# Mutating a minibinder against Vibrio RecX

The starting design is a 67-residue minibinder that lays two helices and their connecting loop against a RecX family transcriptional regulator from Vibrio.

Target sequence: MSKYNDTQIKRRIERILQRYPKATSKDVRQHLMLTVGVSYLYPYFIPFYENRLIDDSADIQRAIRTMMKKHLGFNVIAKRLSCEGYNFLQVEQALMLLQAKFEHVAQTKRCKIARFGLEQPIDEHHQSQMVMYLQKKGHRLTDIWSVLRDERFEC

Starting binder: MSFEEKLKAMLEELGELSNEYMEKIIDSIKNGSKDGELQRKAVEQLIRFMKFVLRVKIEGIEKFVEQ

Predicted structure:
């Protein structure tokens, strides 16, 4: 596909923000109407993030709430936020706050119960299936093992 | 699983996560801006995120070892 001129992209972002000063990163991408992906456009947004011209705070919090409701582990939440084209300064701040209060064992337990119910593994194969699923959902192995072997992991 | 086996699994998980970020950095270089300064900044941001996420994983390993 065609490549766009770097100066043209920066100037277009400037014009969009002049007309829509409260536009989010998503809004700006939509107004650019380019067929390229987020990874291609992201470097052009960096100066605007550094100058605090784009506010993604509401979108970031909404994404976190959605992922928490899906019982995703911290690692997947962090990975997805870092790759969705949000303002990196605001993502970093949001992740620092989330990390400080994140209940890893409780979230892992919610994820395990939602997918597998109260059933504990009955053999090594069954345990491996549960571990693989929970790892793919972003949970730490230490929390997974705690949930799958000890129902009273609050001490 | 033994302590050794669990620790090995955690270290392998850490390596896999690191590789995922390395792939994103390579993609950023191949498909990103031709402006070298912007490209460098994008790579720096991916590295910052990689360090942050790896640190959280390492903290989990540290707590496991301290038990």
């Amino acid at each position: 596909m065609s490549k766009y001129n770097d100066t043209q992209i920066k100037r277009r972002i400037e014009r969009i923000l002049q007309r829509y000063p409260k536009a989010t990163s998503k809004d700006v991408r939509q107004h650019l109407m380019l067929t390229v992906g987020v990874s291609y456009l992201y470097p052009y947004f960096i100066p605007f993030y550094e100058n605090r011209l784009i506010d993604d705070s509401a979108d970031i919090q909404r994404a976190i709430r959605t992922m928490m409701k899906k019982h995703l582990g911290f690692n997947v939440i962090a990975k997805r936020l870092s790759c969705e084209g949000y303002n990196f300064l605001q993502v970093e701040q949001a992740l620092m706050l989330l990390q400080a209060k994140f209940e890893h064992v409780a979230q892992t337990k919610r994820c395990k119960i939602a997918r597998f119910g109260l059933e504990q593994p009955i053999d090594e194969h069954h345990q491996s299936q549960m571990v693989m699923y929970l790892q793919k959902k972003g949970h730490r192995l230490t929390d997974i093992w705690s949930v799958l072997r000890d129902e009273r992991f609050e001490c | 699983m033994s302590f050794e086996e669990k620790l090995k699994a955690m270290l392998e998980e850490l390596g896999e996560l690191s590789n995922e970020y390395m792939e994103k950095i390579i993609d950023s270089i191949k498909n990103g801006s031709k402006d070298g300064e912007l490209q460098r900044k994008a790579v720096e941001q991916l590295i910052r995120f990689m360090k942050f996420v790896l640190r959280v994983k390492i903290e989990g390993i540290e707590k496991f070892v301290e038990q």

On the binder's first helix, Lys6, Ala9 and Met10 gather around target Trp145, while Glu20 and Tyr21 meet target Lys79 and Ser82. The loop rests by target Pro43 and Tyr44, and the second helix runs past target Phe88 and Leu95 toward Asn75.

All structures and outcomes here come from computation, and no affinity has been measured. Each mutant is made from, and compared with, the parent sequence, meaning the best design so far. Mutations are always in the binder.

## Glutamate 20 to phenylalanine, phenylalanine 49 to leucine

This mutant is predicted to bind far better and becomes the parent sequence. Position 20 trades a salt bridge to target Lys79 for packing against Lys79 and Cys83. On the second helix, Leu49 keeps target Ser82 and Phe88 and exchanges Val91 for Glu92. Better nonpolar fit is plausible, but neither mutation can be credited alone.

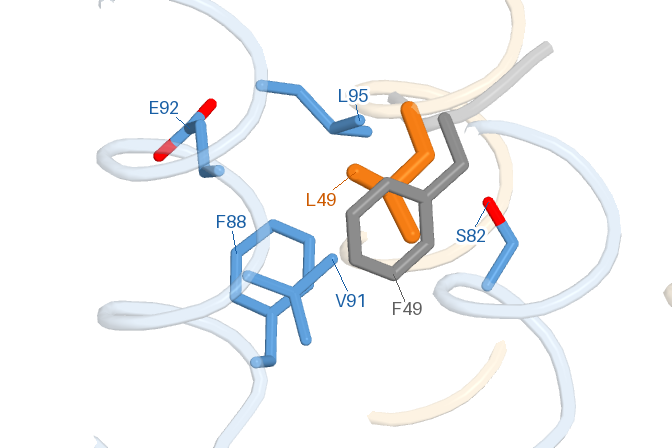
Phenylalanine 49 (old, gray) to leucine (new, orange), with target residues including Ser82, Phe88 and Glu92 in blue. Here and below, any dashes link polar atoms that lie close in one sampled model; the text counts only contacts that most of the models share.

## Arginine 55 to lysine

Predicted binding is probably reduced, so arginine stays. Neither side chain holds a steady target contact from this second-helix position. Losses elsewhere, including binder Leu49 against target Phe88, have no evident direct cause.

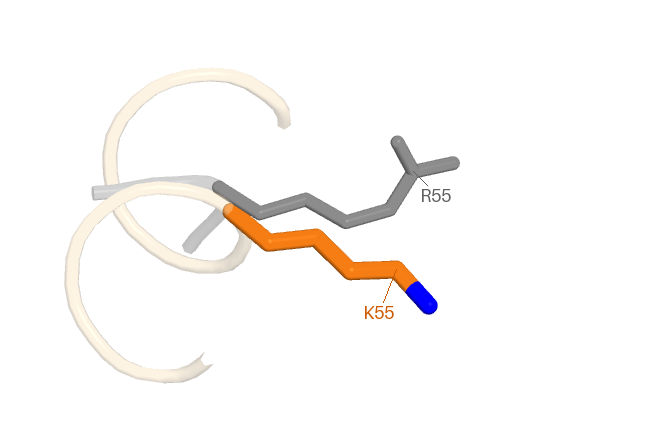
Arginine 55 to lysine, with no target residue near enough to draw.

## Serine 33 to valine, phenylalanine 52 to aspartate

The pair brings a large predicted loss. In the loop, Val33 keeps target Pro43 but loses Tyr44. On the second helix, Asp52 gives up target Leu95 and Met96 and sits near Glu92. Lost packing and charge repulsion may both contribute.

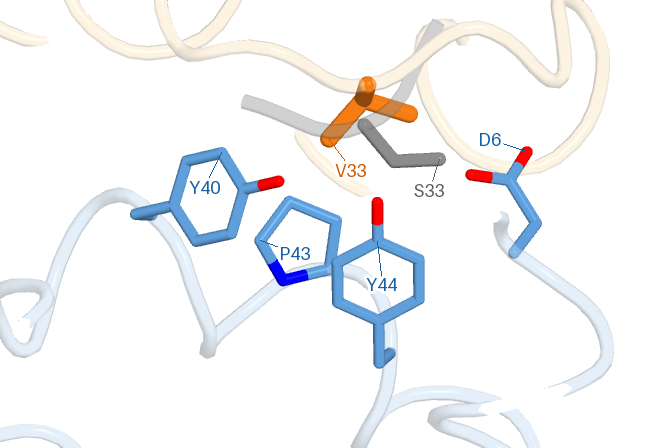
Serine 33 to valine, beside target Asp6, Tyr40, Pro43 and Tyr44.

## Lysine 6 to glutamine

The modelled interaction gets much weaker. Lysine lies against target Trp145, whereas glutamine finds no lasting partner. A long, positively charged side chain suits an aromatic ring, which may outweigh repulsion from nearby target Arg149.

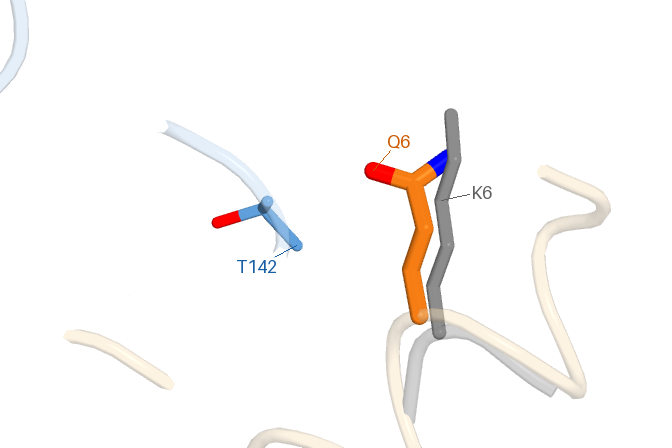
Lysine 6 to glutamine near target Thr142, with the old binder overlaid on the new pose.

## Lysine 57 to glutamine

This is a large predicted gain, and it is carried forward. Late in the second helix, lysine only grazes target Asn75 and Arg140, while glutamine hydrogen bonds to Asn75. A neutral amide probably suits this polar spot better than a positive charge beside an arginine.

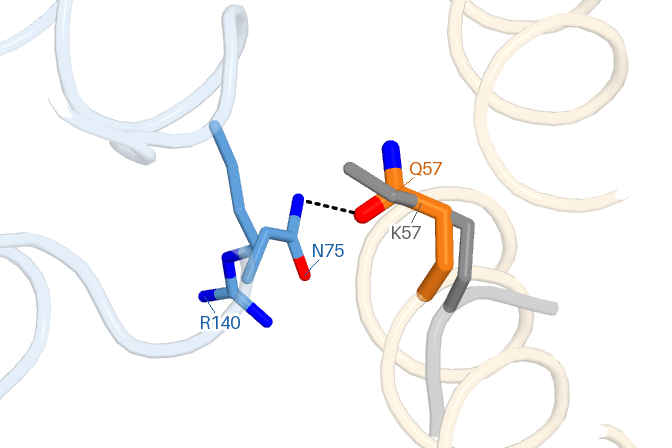
Lysine 57 to glutamine, with target Asn75 and Arg140.

## Aspartate 27 to asparagine, leucine 49 to tryptophan

The mutant is predicted to bind far worse. On the first helix, position 27 loses its hydrogen bond to target Ser39. Trp49 keeps most of leucine's partners, but binder Tyr21 parts from target Ser82. The missing bond, crowding by tryptophan, or both could be responsible.

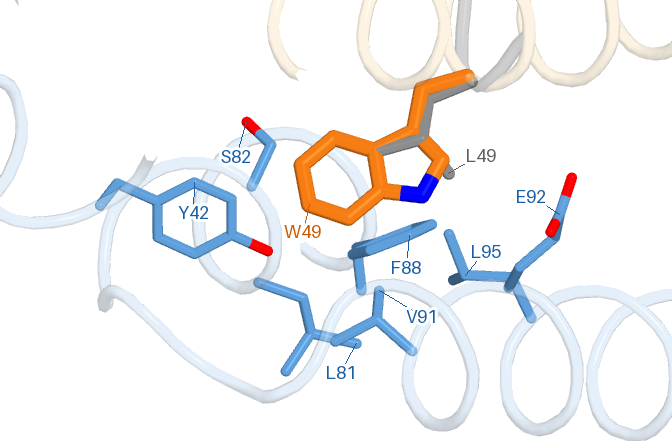
Leucine 49 to tryptophan, among target Ser82, Phe88, Val91 and Glu92.

## Phenylalanine 20 to tryptophan

Predicted binding is essentially unchanged, and phenylalanine stays. Either ring covers target Lys79 and Cys83, so the larger one seems to add little.

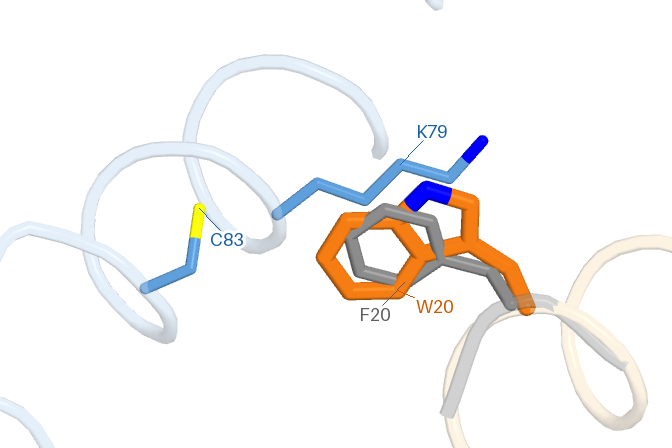
Phenylalanine 20 to tryptophan, against target Lys79 and Cys83.

## Methionine 10 to alanine, glutamate 44 to serine

Together these are predicted to be neutral and are not kept. Alanine gives up most of methionine's contact with target Leu141 and Trp145, while position 44, on the second helix, has no steady partner either way. New contacts, such as binder Phe64 with target Thr142, may compensate.

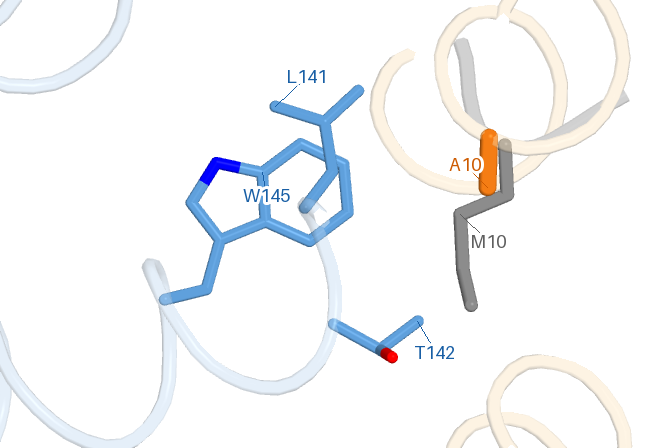
Methionine 10 to alanine, near target Leu141, Thr142 and Trp145.

## Leucine 17 to valine, glutamine 57 to methionine

Predicted binding is sharply reduced. On the first helix, the shorter Val17 no longer reaches target Lys79, and Met57 lacks the amide that bonded to target Asn75. Either loss could matter.

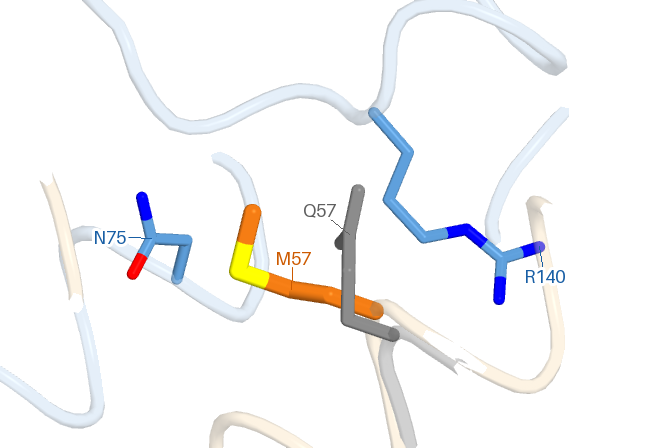
Glutamine 57 to methionine, beside target Asn75 and Arg140.

## Glutamate 13 to glutamine

The modelled interaction is about as strong as before, so glutamate remains. On the first helix, glutamine still touches target Leu141 and hydrogen bonds to its backbone, while swapping a bond to Gln135 for one to the His139 backbone. The negative charge appears dispensable.

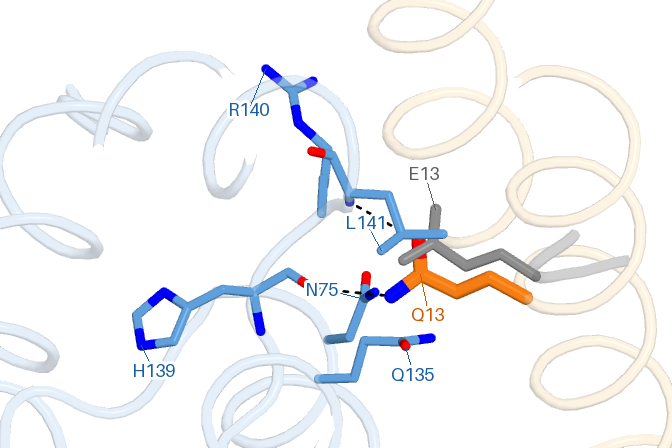
Glutamate 13 to glutamine, with target Gln135, His139 and Leu141.

## Methionine 10 to alanine, tyrosine 21 to phenylalanine

This pair is predicted to be neutral and is set aside. Ala10 again only brushes target Leu141 and Trp145, and Phe21 lacks the hydroxyl that bonded to target Ser82. Neither interaction seems essential here.

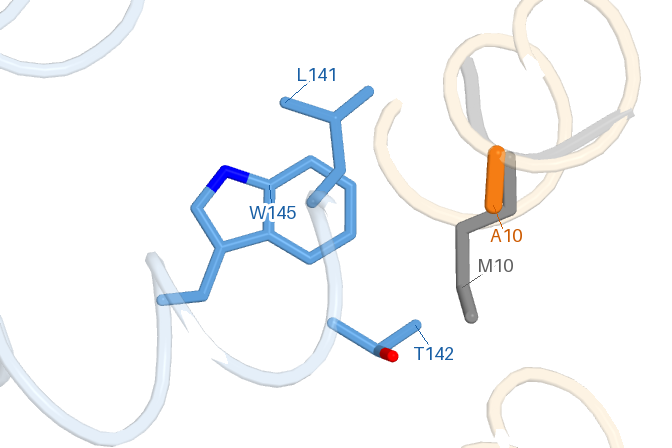
Methionine 10 to alanine, facing target Leu141, Thr142 and Trp145.

## Phenylalanine 20 to valine

The mutation is predicted to be strongly deleterious. Valine touches target Lys79 but misses Cys83, and binder Leu17 and Tyr21 lose contacts too. Since tryptophan is tolerated, this site probably needs the reach of a large side chain.

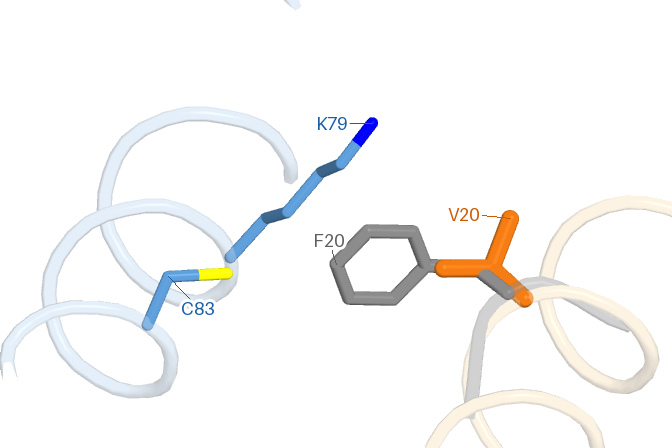
Phenylalanine 20 to valine, with target Lys79 and Cys83.

## Glutamate 13 to phenylalanine

A large predicted loss follows. The ring touches target Asn75 and Gln135 but cannot hydrogen bond to Gln135 or the Leu141 backbone. Taken with the glutamine result, this suggests that hydrogen bonding is what counts here.

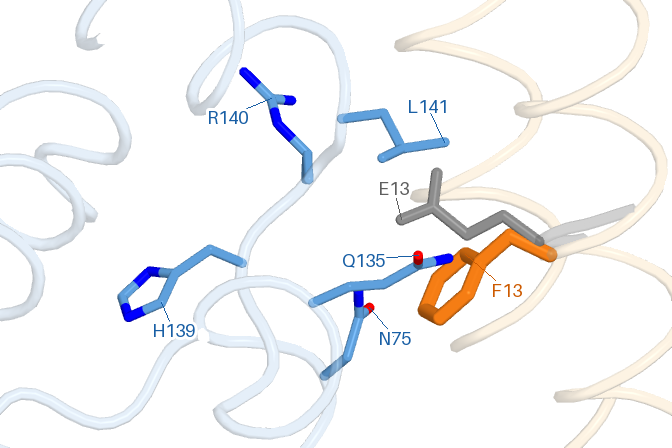
Glutamate 13 to phenylalanine, among target Asn75, Gln135 and Leu141.

## Leucine 46 to histidine, valine 56 to isoleucine

Predicted binding hardly moves, and neither second-helix mutation is kept. His46 skims target Phe88, where leucine had no steady contact. Ile56 retains target Phe74 and Gln99 and adds a backbone hydrogen bond to Arg140, perhaps offset by contacts lost along the binder's first helix.

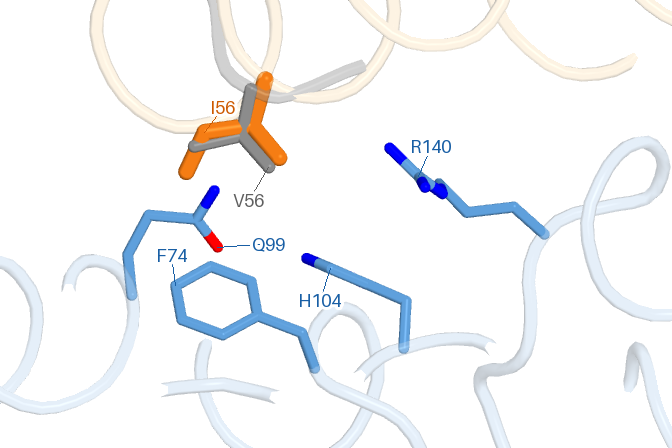
Valine 56 to isoleucine, near target Phe74, Gln99, His104 and Arg140.

## Phenylalanine 52 to leucine, valine 56 to methionine

This mutant is predicted to bind worse. Leu52 keeps target Leu95, Met96 and Gln99, and Met56 adds His104 and a backbone bond to Arg140. Binder Leu49 does lose target Phe88, but the contacts do not clearly explain the result.

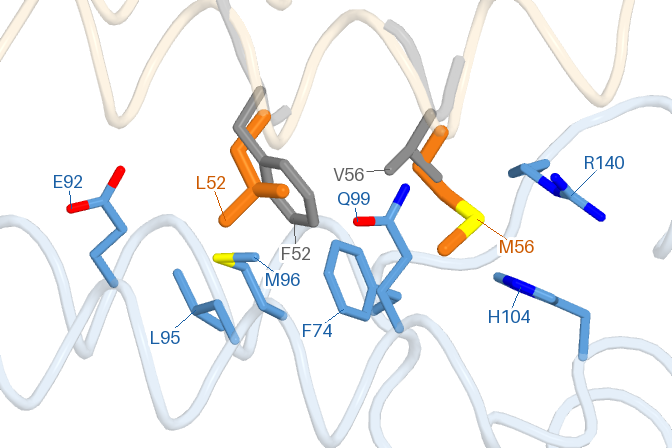
Phenylalanine 52 to leucine and valine 56 to methionine, with target Phe74, Leu95, Met96, Gln99 and His104.

## Serine 28 to leucine

Predicted binding is improved, and this mutant becomes the parent sequence. Late in the first helix, serine has no steady partner, whereas leucine reaches target Ser39, probably extending the packed surface. Binder Arg48 also gains contact with target Leu89.

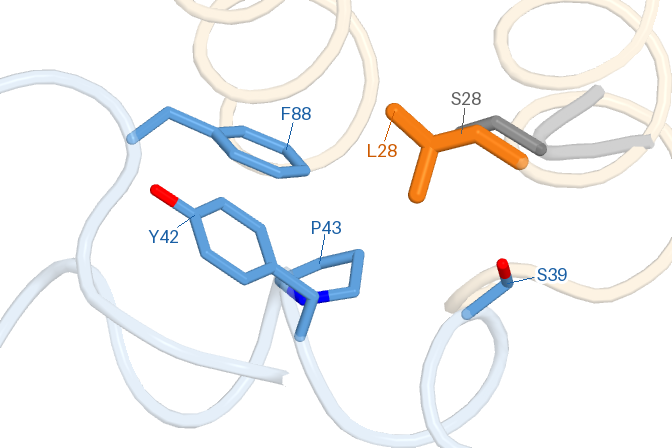
Serine 28 to leucine, beside target Ser39, Tyr42, Pro43 and Phe88.

## Leucine 46 to serine

The change is predicted to be neutral, so leucine stays. In this parent sequence Leu46 touches target Phe88, and serine does too, suggesting that side-chain size matters little here.

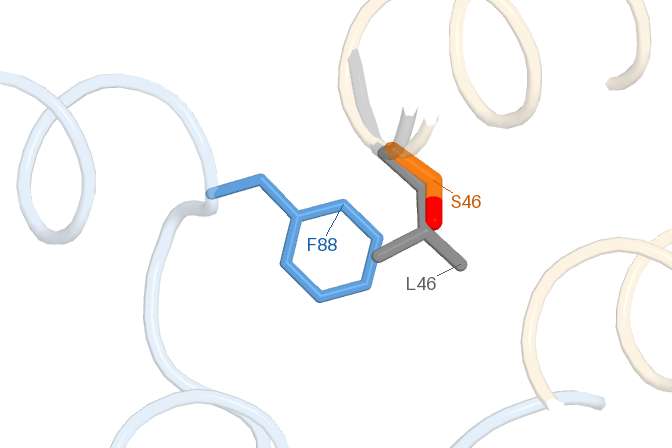
Leucine 46 to serine, next to target Phe88.

## The best design and what the target favors

The best design combines glutamate 20 to phenylalanine, serine 28 to leucine, phenylalanine 49 to leucine and lysine 57 to glutamine. It is predicted to bind far better than the start, with a confidently modelled interface.

Final binder: MSFEEKLKAMLEELGELSNFYMEKIIDLIKNGSKDGELQRKAVEQLIRLMKFVLRVQIEGIEKFVEQ

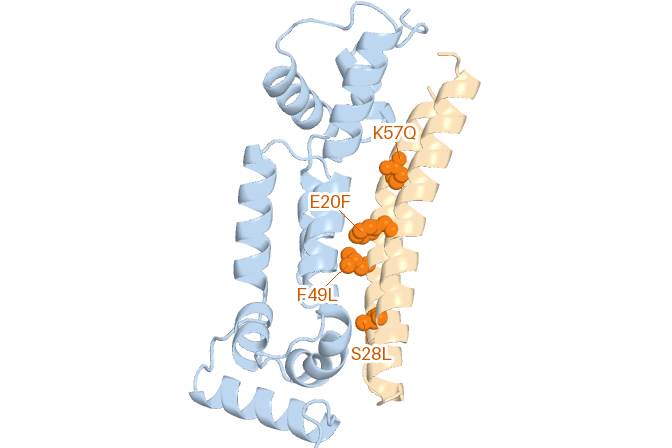
The final complex, with the target pale blue, the binder pale orange and side chains that differ from the start as orange spheres.

On the binder's first helix, the predictions favor lysine at 6 against target Trp145, glutamate or glutamine at 13 to bond with the target Leu141 backbone, an aromatic ring at 20 over target Lys79 and Cys83, and leucine at 28 by target Ser39.

On the second helix, they favor glutamine at 57 to bond with target Asn75. Leucine at 49 by target Phe88 and phenylalanine at 52 over target Leu95 and Met96 also look preferable, though that evidence comes only from paired mutations. Binder positions 10, 44 and 46 appear more forgiving.

The predictions argue against glutamine at 6, a nonpolar ring at 13 and a small side chain at 20. Less directly, they also warn against a bulky ring at 49 and a negative charge at 52 beside target Glu92.